Mutating a nanobody against a bacterial acyl-CoA thioesterase

Target, acyl-CoA thioesterase: MFEVKTRVNLSHTDAAGVVFFPRHLELAHIAFEELMRHLGWGIEGMLTDGRWLLPVVRVEADYRHPLRMGDALSIRIVPARLGESSFTLRSSLMLDETLASEIHTWHVFLDADDKRPRPLPDSLRKGLSALQD

Starting nanobody: QVKLEESGGGLVQAGGSLRLSCAASGSTFSLAGMGWFRQAPGKEREFVADIILSSGITYYADSVKGRFTIYRDNYKNTVYLQMNSLKPEDTAVYYCNAFDYESDTEYWGQGTQVTVSS

Computed backbone of the complex, before any changes:
Amino acid sequence: MFEVKTRVNLSHTDAAGVVFFPRHLELAHIAFEELMRHLGWGIEGMLTDGRWLLPVVRVEADYRHPLRMGDALSIRIVPARLGESSFTLRSSLMLDETLASEIHTWHVFLDADDKRPRPLPDSLRKGLSALQD
Amino acid sequence: QVKLEESGGGLVQAGGSLRLSCAASGSTFSLAGMGWFRQAPGKEREFVADIILSSGITYYADSVKGRFTIYRDNYKNTVYLQMNSLKPEDTAVYYCNAFDYESDTEYWGQGTQVTVSS
Repeated sequence: MFEVKTRVNLSHTDAAGVVFFPRHLELAHIAFEELMRHLGWGIEGMLTDGRWLLPVVRVEADYRHPLRMGDALSIRIVPARLGESSFTLRSSLMLDETLASEIHTWHVFLDADDKRPRPLPDSLRKGLSALQD
Repeated sequence: QVKLEESGGGLVQAGGSLRLSCAASGSTFSLAGMGWFRQAPGKEREFVADIILSSGITYYADSVKGRFTIYRDNYKNTVYLQMNSLKPEDTAVYYCNAFDYESDTEYWGQGTQVTVSS
């Protein structure tokens, strides 16, 4: 698994100091960007290369425990599924040993010119495979 | 399994308009996107337009930007291609395309003919 450590900031919370539900997705997405950079497929590289896209086509979120301003988080990412042209990530937002939320995201690897699915590049597939449980 | 069925093709004069429809049936819950490609006689199939179903983000080939619009019926598994300011070079068979992110499978329709006369 891949891990990112972060902290809940005031901007993530509502008037009661509790993380507003879409902000769980925002936190998971920040960790996803770090994962992709770690694998050599940083999202900023889409602009430089101009040959591929990686849209998120589905998101599921389960909210299990509230997060509050100042909480120290461990965001843990594992591939839940690895397809030919797509993959699913499971992101677990952990408050110590407590699962606060679990987020699944579905990603599709596309050719930037014709928007058709293309096989995951070998280096991306290998990097993701190494993270599976 | 997903089945794609195109409709709305036909003969139209240059400068005219047509609306194509692509109806998806079967196990459609995990379709990532739907789009349109076209193929003229003796040419390779080329991208026209695509829509990501979850976000509504659309993409267009440069040759059709500003003239064609892809959109979805939110209550149906149907995607439309509104084609305005048609030119003779738009003459082709238009194919609907979809990708299922659970089965990792790409689907194609049978095609609908669009003929633009000068």

The site combines strand residues of the target (Val57, Arg58, Ser86, Trp106, Val108) with its loops at Gly83–Ser85 and Asp114–Pro117. It offers hydrophobic patches, exposed backbone and several positive charges. Mutations are always in the nanobody, which is numbered sequentially, and the parent is the best design so far. Structures and binding effects alike are a model's plausible predictions, not measurements.

1. Tyr101Arg. In CDR3, Tyr101 lies against target Val57, Arg58 and Trp106, and its backbone hydrogen bonds to target Arg81 and Ser86. The predicted effect is strongly negative. The model finds no reliable placement for the variant, probably because a flat ring gives way to a positive charge beside target Arg58.

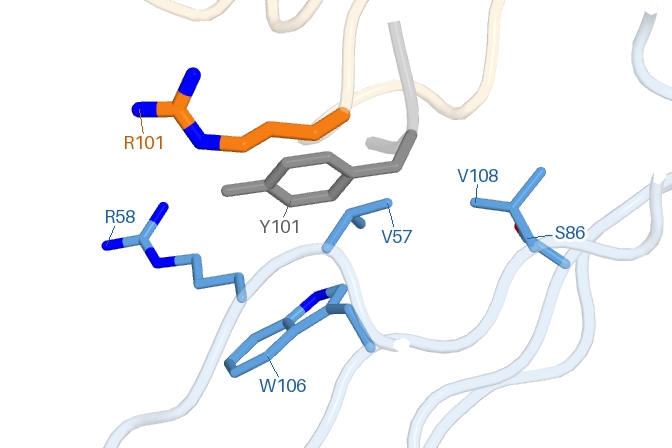
Tyr101Arg near target Val57, Arg58 and Trp106, with the old side chain gray, the new one orange and target residues blue. Throughout, dashed lines are the polar contacts of just the one model drawn; the discussion ignores those that don't recur across predictions.

2. Phe99Val/Glu102Asp. In CDR3, Phe99 rests on target Val108 and Pro117, while Glu102 forms a salt bridge with target Arg58. The variant scores far below the parent, with no dependable binding mode. Both side chains are shorter, and either may fall short of its partners.

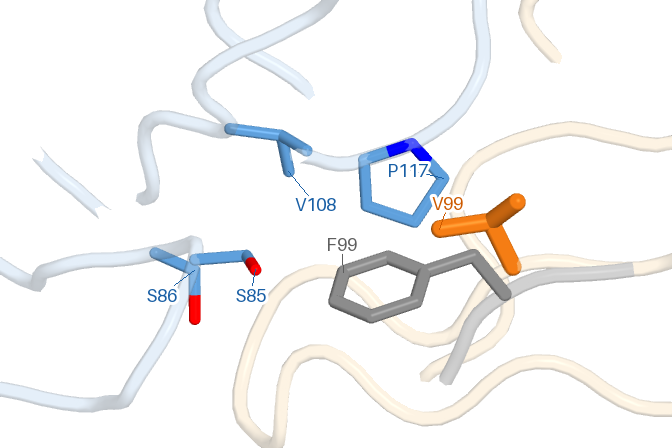
Phe99Val on the parent's pose, near target Val108 and Pro117.

3. Ser54Arg/Phe99Ser/Glu102His. Ser54 in CDR2 touches target Val57, and the other two mutations replace the same ring and acid as before. Predicted binding is greatly reduced, and the pose is uncertain. Lost hydrophobic contact, a lost salt bridge or added positive charge could each be responsible.

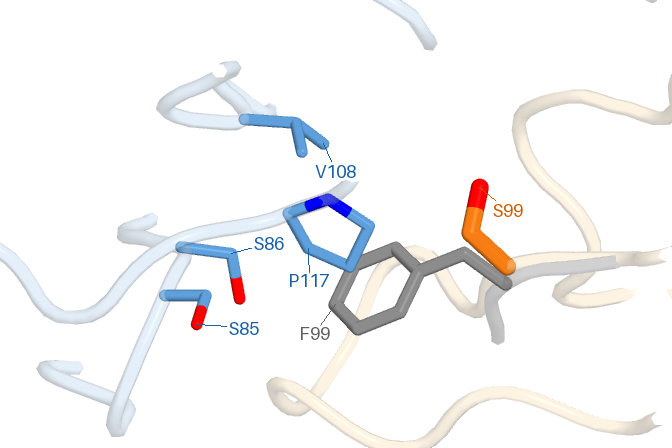
Phe99Ser on the parent's pose, near target Val108 and Pro117.

4. Phe29Asp/Phe99Tyr/Asp104Glu. Phe29 in CDR1 has no steady contact, and Phe99 covers target Val108 and Pro117. Asp104 in CDR3 hydrogen bonds to the target's Glu84–Ser86 backbone and Ser86 side chain. This variant ranks higher and becomes the parent. Tyr99 and Glu104 keep much the same partners and Asp29 stays free, while binder Trp108 leaves target Arg116 and Tyr101 loses its bond to target Arg81. The contacts do not explain the gain.

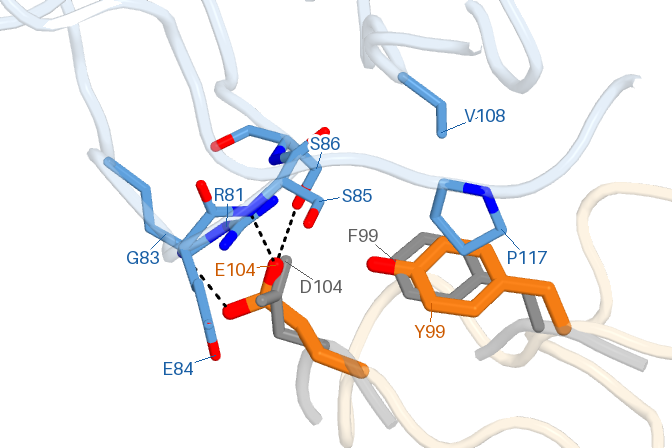
Asp104Glu and Phe99Tyr with target Gly83–Ser86, Val108 and Pro117.

5. Tyr99Phe/Tyr101His/Glu106Tyr. Tyr99 sits on target Val108 and Pro117. Tyr101 meets target Val57 and Trp106 and now hydrogen bonds to target Arg58, while binder Glu106 in CDR3 pairs with target Arg116. The set is predicted to destabilize the complex severely, leaving no trustworthy pose. The smaller, more polar ring at 101 and the missing acid at 106 are both plausible causes.

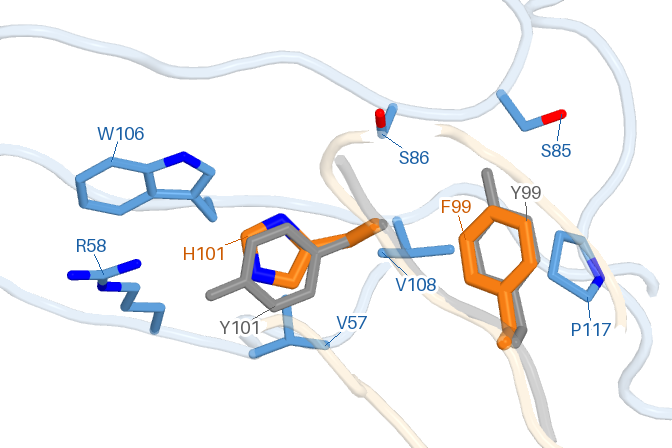
Tyr101His and Tyr99Phe near target Val57, Arg58, Trp106, Val108 and Pro117.

6. Ala32Val/Glu106Ile. Ala32 in CDR1 touches target Val57, and Glu106 contacts target Pro117 alongside its salt bridge to Arg116. The pair ranks far lower and cannot be placed with confidence. A second failure without Glu106 suggests that its charge matters, although crowding by the branched Val32 is also possible.

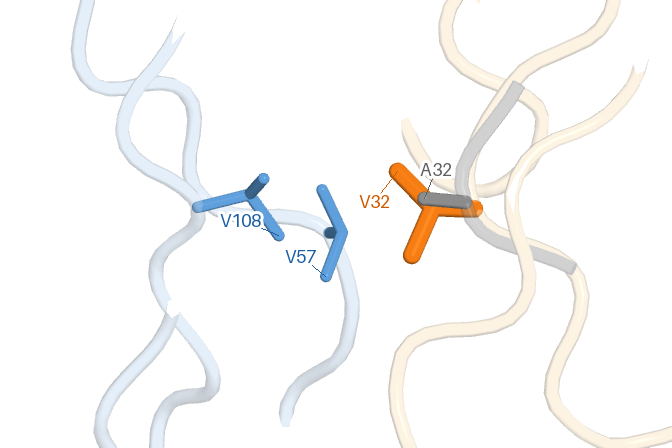
Ala32Val beside target Val57 and Val108.

7. Tyr59Asp/Glu104Tyr. Tyr59 in CDR2 leans on target Leu53 and Lys115, and Glu104 binds the target's Glu84–Ser86 backbone. The variant scores well below the parent, and its orientation is unresolved. Aspartate may offer too little surface at 59, and tyrosine is unlikely to reproduce a carboxylate's hydrogen bonds at 104.

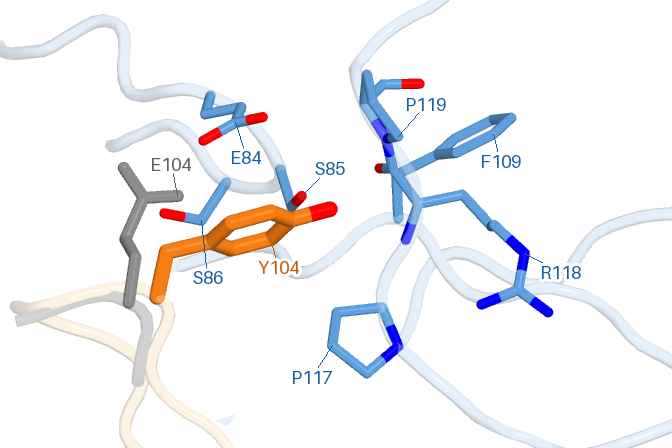
Glu104Tyr on the parent's pose, near target Glu84, Ser85 and Ser86.

8. Ser54Leu. In this parent, Ser54 touches target Val57 and hydrogen bonds to the backbone of target Val56 and Val57. Predicted binding is improved, and the mutation is carried forward. Leucine gives up those bonds but spreads across target Val56, Val57 and Arg58. Burying this largely hydrophobic surface appears to be worth more than the serine's polar contacts.

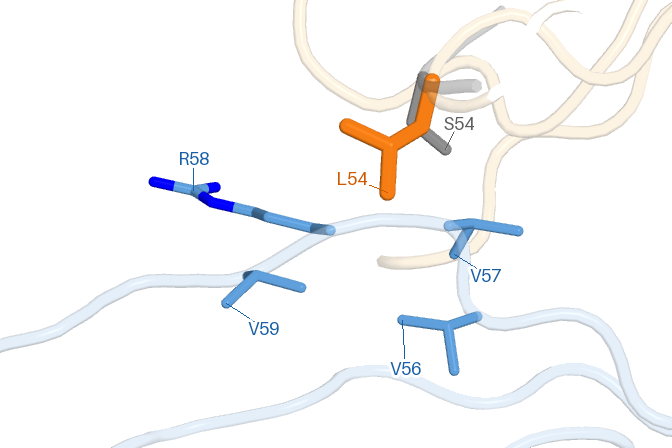
Ser54Leu along target Val56, Val57, Arg58 and Val59.

9. Glu104Gln. Glu104 lies against target Gly83 and Glu84, hydrogen bonding to the Glu84–Ser86 backbone and the Ser86 side chain. The predicted effect is large and negative. Glutamine keeps most of these contacts but loses the target's Ser86 backbone, and new bonds from binder Glu102 to target Arg81 and Trp106 do not compensate. The loop's backbone NH groups probably favor a charged acceptor, which Asp and Glu both supply, over a neutral amide of similar shape.

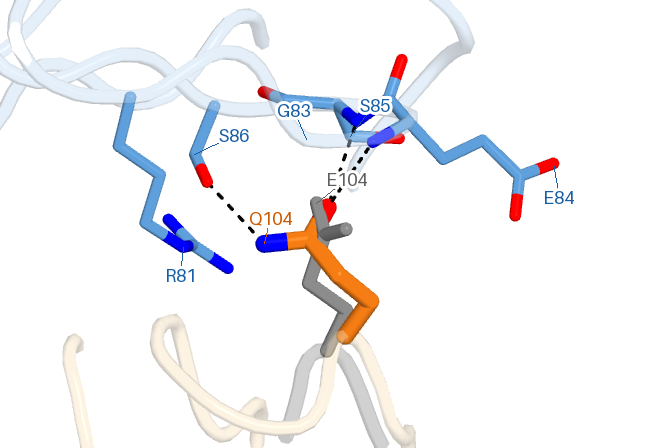
Glu104Gln with target Arg81 and Gly83–Ser86.

10. Tyr99Asp. The Tyr99 ring covers target Val108 and Pro117. This variant ranks far lower, with no convincing pose. A short acid likely leaves the nonpolar patch uncovered and is costly to bury, in keeping with the variants carrying Val or Ser here.

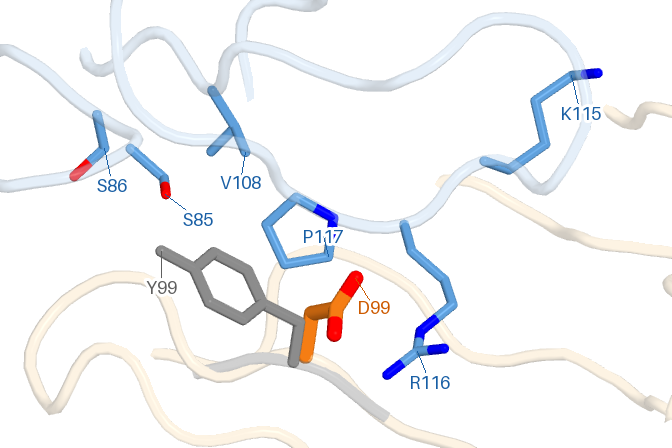
Tyr99Asp on the parent's pose, near target Val108, Arg116 and Pro117.

11. Gly33Asn/Tyr101Phe. Gly33 in CDR1 makes no lasting contact. Tyr101 lies among target Val57, Arg58 and Trp106, with a hydrogen bond to Arg58. The pair is predicted to stabilize the complex greatly and becomes the parent. Asn33 hydrogen bonds to the backbone of target Lys115, while Phe101 keeps the ring contacts and the backbone bond to target Ser86 but drops the bond to Arg58. Binder Asp29 gains a backbone hydrogen bond with target Arg58, and binder Trp108 returns to target Arg116. The hydroxyl at 101 seems dispensable, but neither mutation can be credited alone.

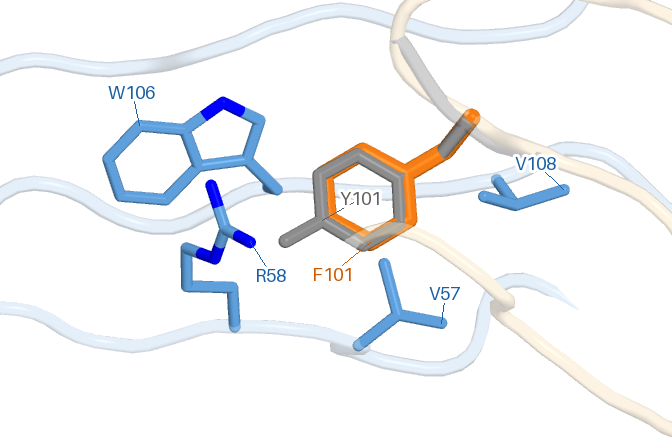
Tyr101Phe among target Val57, Arg58, Trp106 and Val108.

12. Tyr99Phe. Tyr99 still rests on target Val108 and Pro117. Predicted binding is essentially unchanged, so the parent keeps Tyr99. Phenylalanine covers the same residues, and binder Glu104 gains a salt bridge to target Arg81. The ring, rather than its hydroxyl, appears to be what counts.

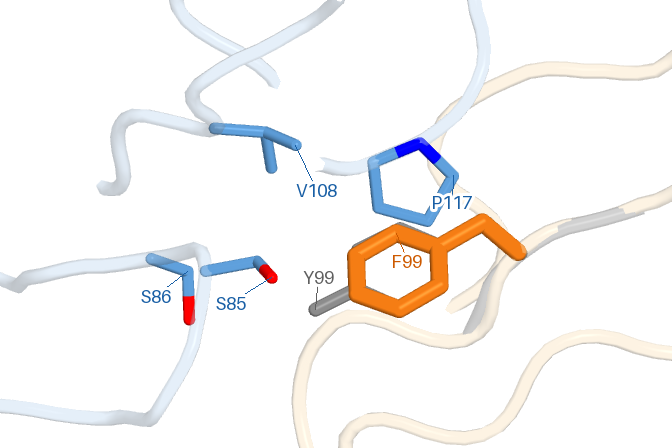
Tyr99Phe against target Val108 and Pro117.

13. Ala32Leu/Leu54Val/Glu102Ile. Ala32 touches target Val57, Leu54 spans target Val56–Arg58, and Glu102 pairs with target Arg58. The variant scores far below the parent. Leu32 reaches farther, to target Val108 and Leu110, but Val54 only grazes Val57 and Ile102 cannot form the salt bridge. Binder Asp29, Ile52 and Tyr59 also lose target Arg58, Pro55 and Leu53, respectively. These losses probably outweigh the added contact at 32 and a salt bridge from Glu104 to target Arg81.

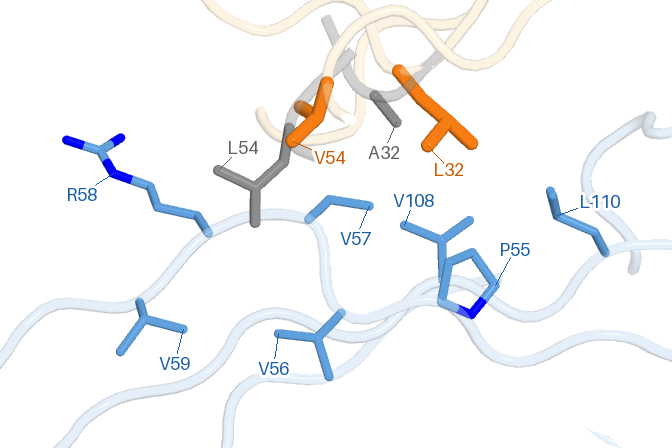
Ala32Leu and Leu54Val near target Val56, Val57, Arg58, Val108 and Leu110.

14. Tyr59Phe/Phe101Lys. Tyr59 contacts target Leu53 and Lys115, and Phe101 contacts target Val57, Arg58 and Trp106. Predicted binding is sharply reduced, and the model settles on no clear arrangement. Lysine beside target Arg58 is the likelier cause, echoing trial 1, though Tyr59Phe is not tested alone.

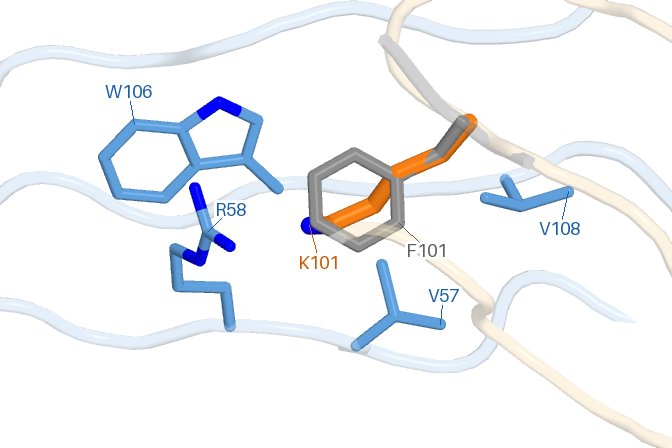
Phe101Lys on the parent's pose, near target Val57, Arg58 and Trp106.

15. Leu54Ser/Tyr99Phe/Phe101Arg. Leu54 covers target Val56–Arg58, Tyr99 covers target Val108 and Pro117, and Phe101 sits by target Val57, Arg58 and Trp106. The predicted effect is strongly negative. Arg101 loses target Val57 and brings a like charge close to target Arg58, whose bonds with binder Glu102 and Asp29 disappear. Glu104 loses the target's Ser86 backbone, although several binder residues gain bonds to target Arg81. Ser54 covers less surface than leucine. Since Tyr99Phe alone is neutral, the cost probably lies at 101 and 54.

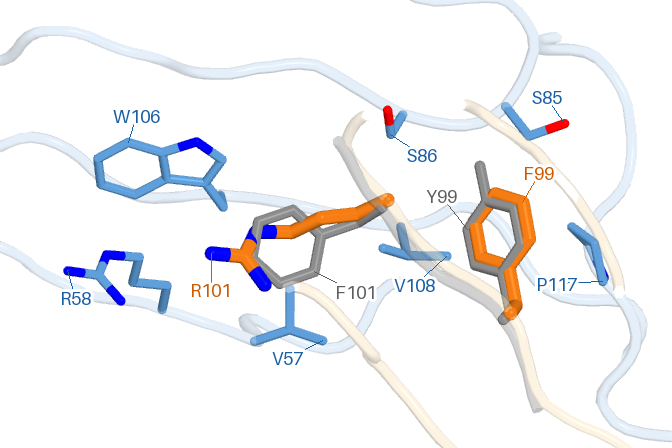
Phe101Arg and Tyr99Phe near target Val57, Arg58, Trp106, Val108 and Pro117.

The best design is that of trial 11, carrying Phe29Asp/Gly33Asn/Ser54Leu/Phe99Tyr/Tyr101Phe/Asp104Glu. It ranks far higher than the starting nanobody, and its interface is predicted with confidence.

Final nanobody: QVKLEESGGGLVQAGGSLRLSCAASGSTDSLANMGWFRQAPGKEREFVADIILLSGITYYADSVKGRFTIYRDNYKNTVYLQMNSLKPEDTAVYYCNAYDFESETEYWGQGTQVTVSS

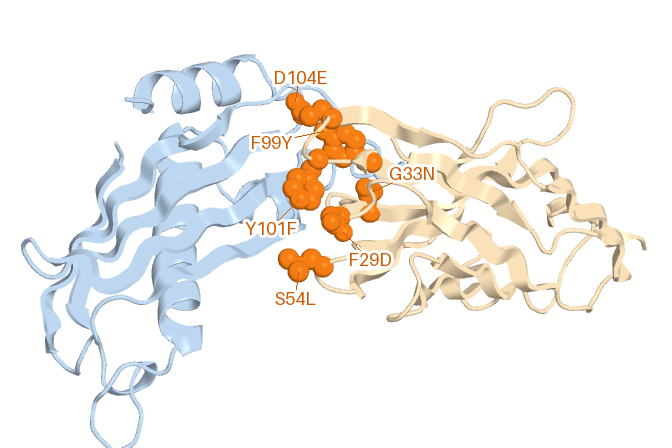
The final complex, with the target pale blue, the nanobody pale orange and side chains that differ from the start as orange spheres.

The predictions favor a binder that combines hydrophobic cover with well-placed acids. In CDR3, position 99 suits Phe or Tyr over target Val108 and Pro117, and position 101 suits the same rings against target Val57, Arg58 and Trp106. Position 104 calls for a carboxylate at the target's Glu84–Ser86 backbone, and leucine is preferred to serine at 54, along target Val56–Arg58.

Glu102 and Glu106, paired with target Arg58 and Arg116, look worth keeping, as does Asn33 at the target's Lys115 backbone, though each is changed only alongside other mutations. Binder Phe37, Phe47, Tyr59 and Trp108 complete the cover of the target's Asp114–Arg116 loop. The predictions argue against a positive charge at 101, a small or acidic side chain at 99, and a neutral replacement at 104.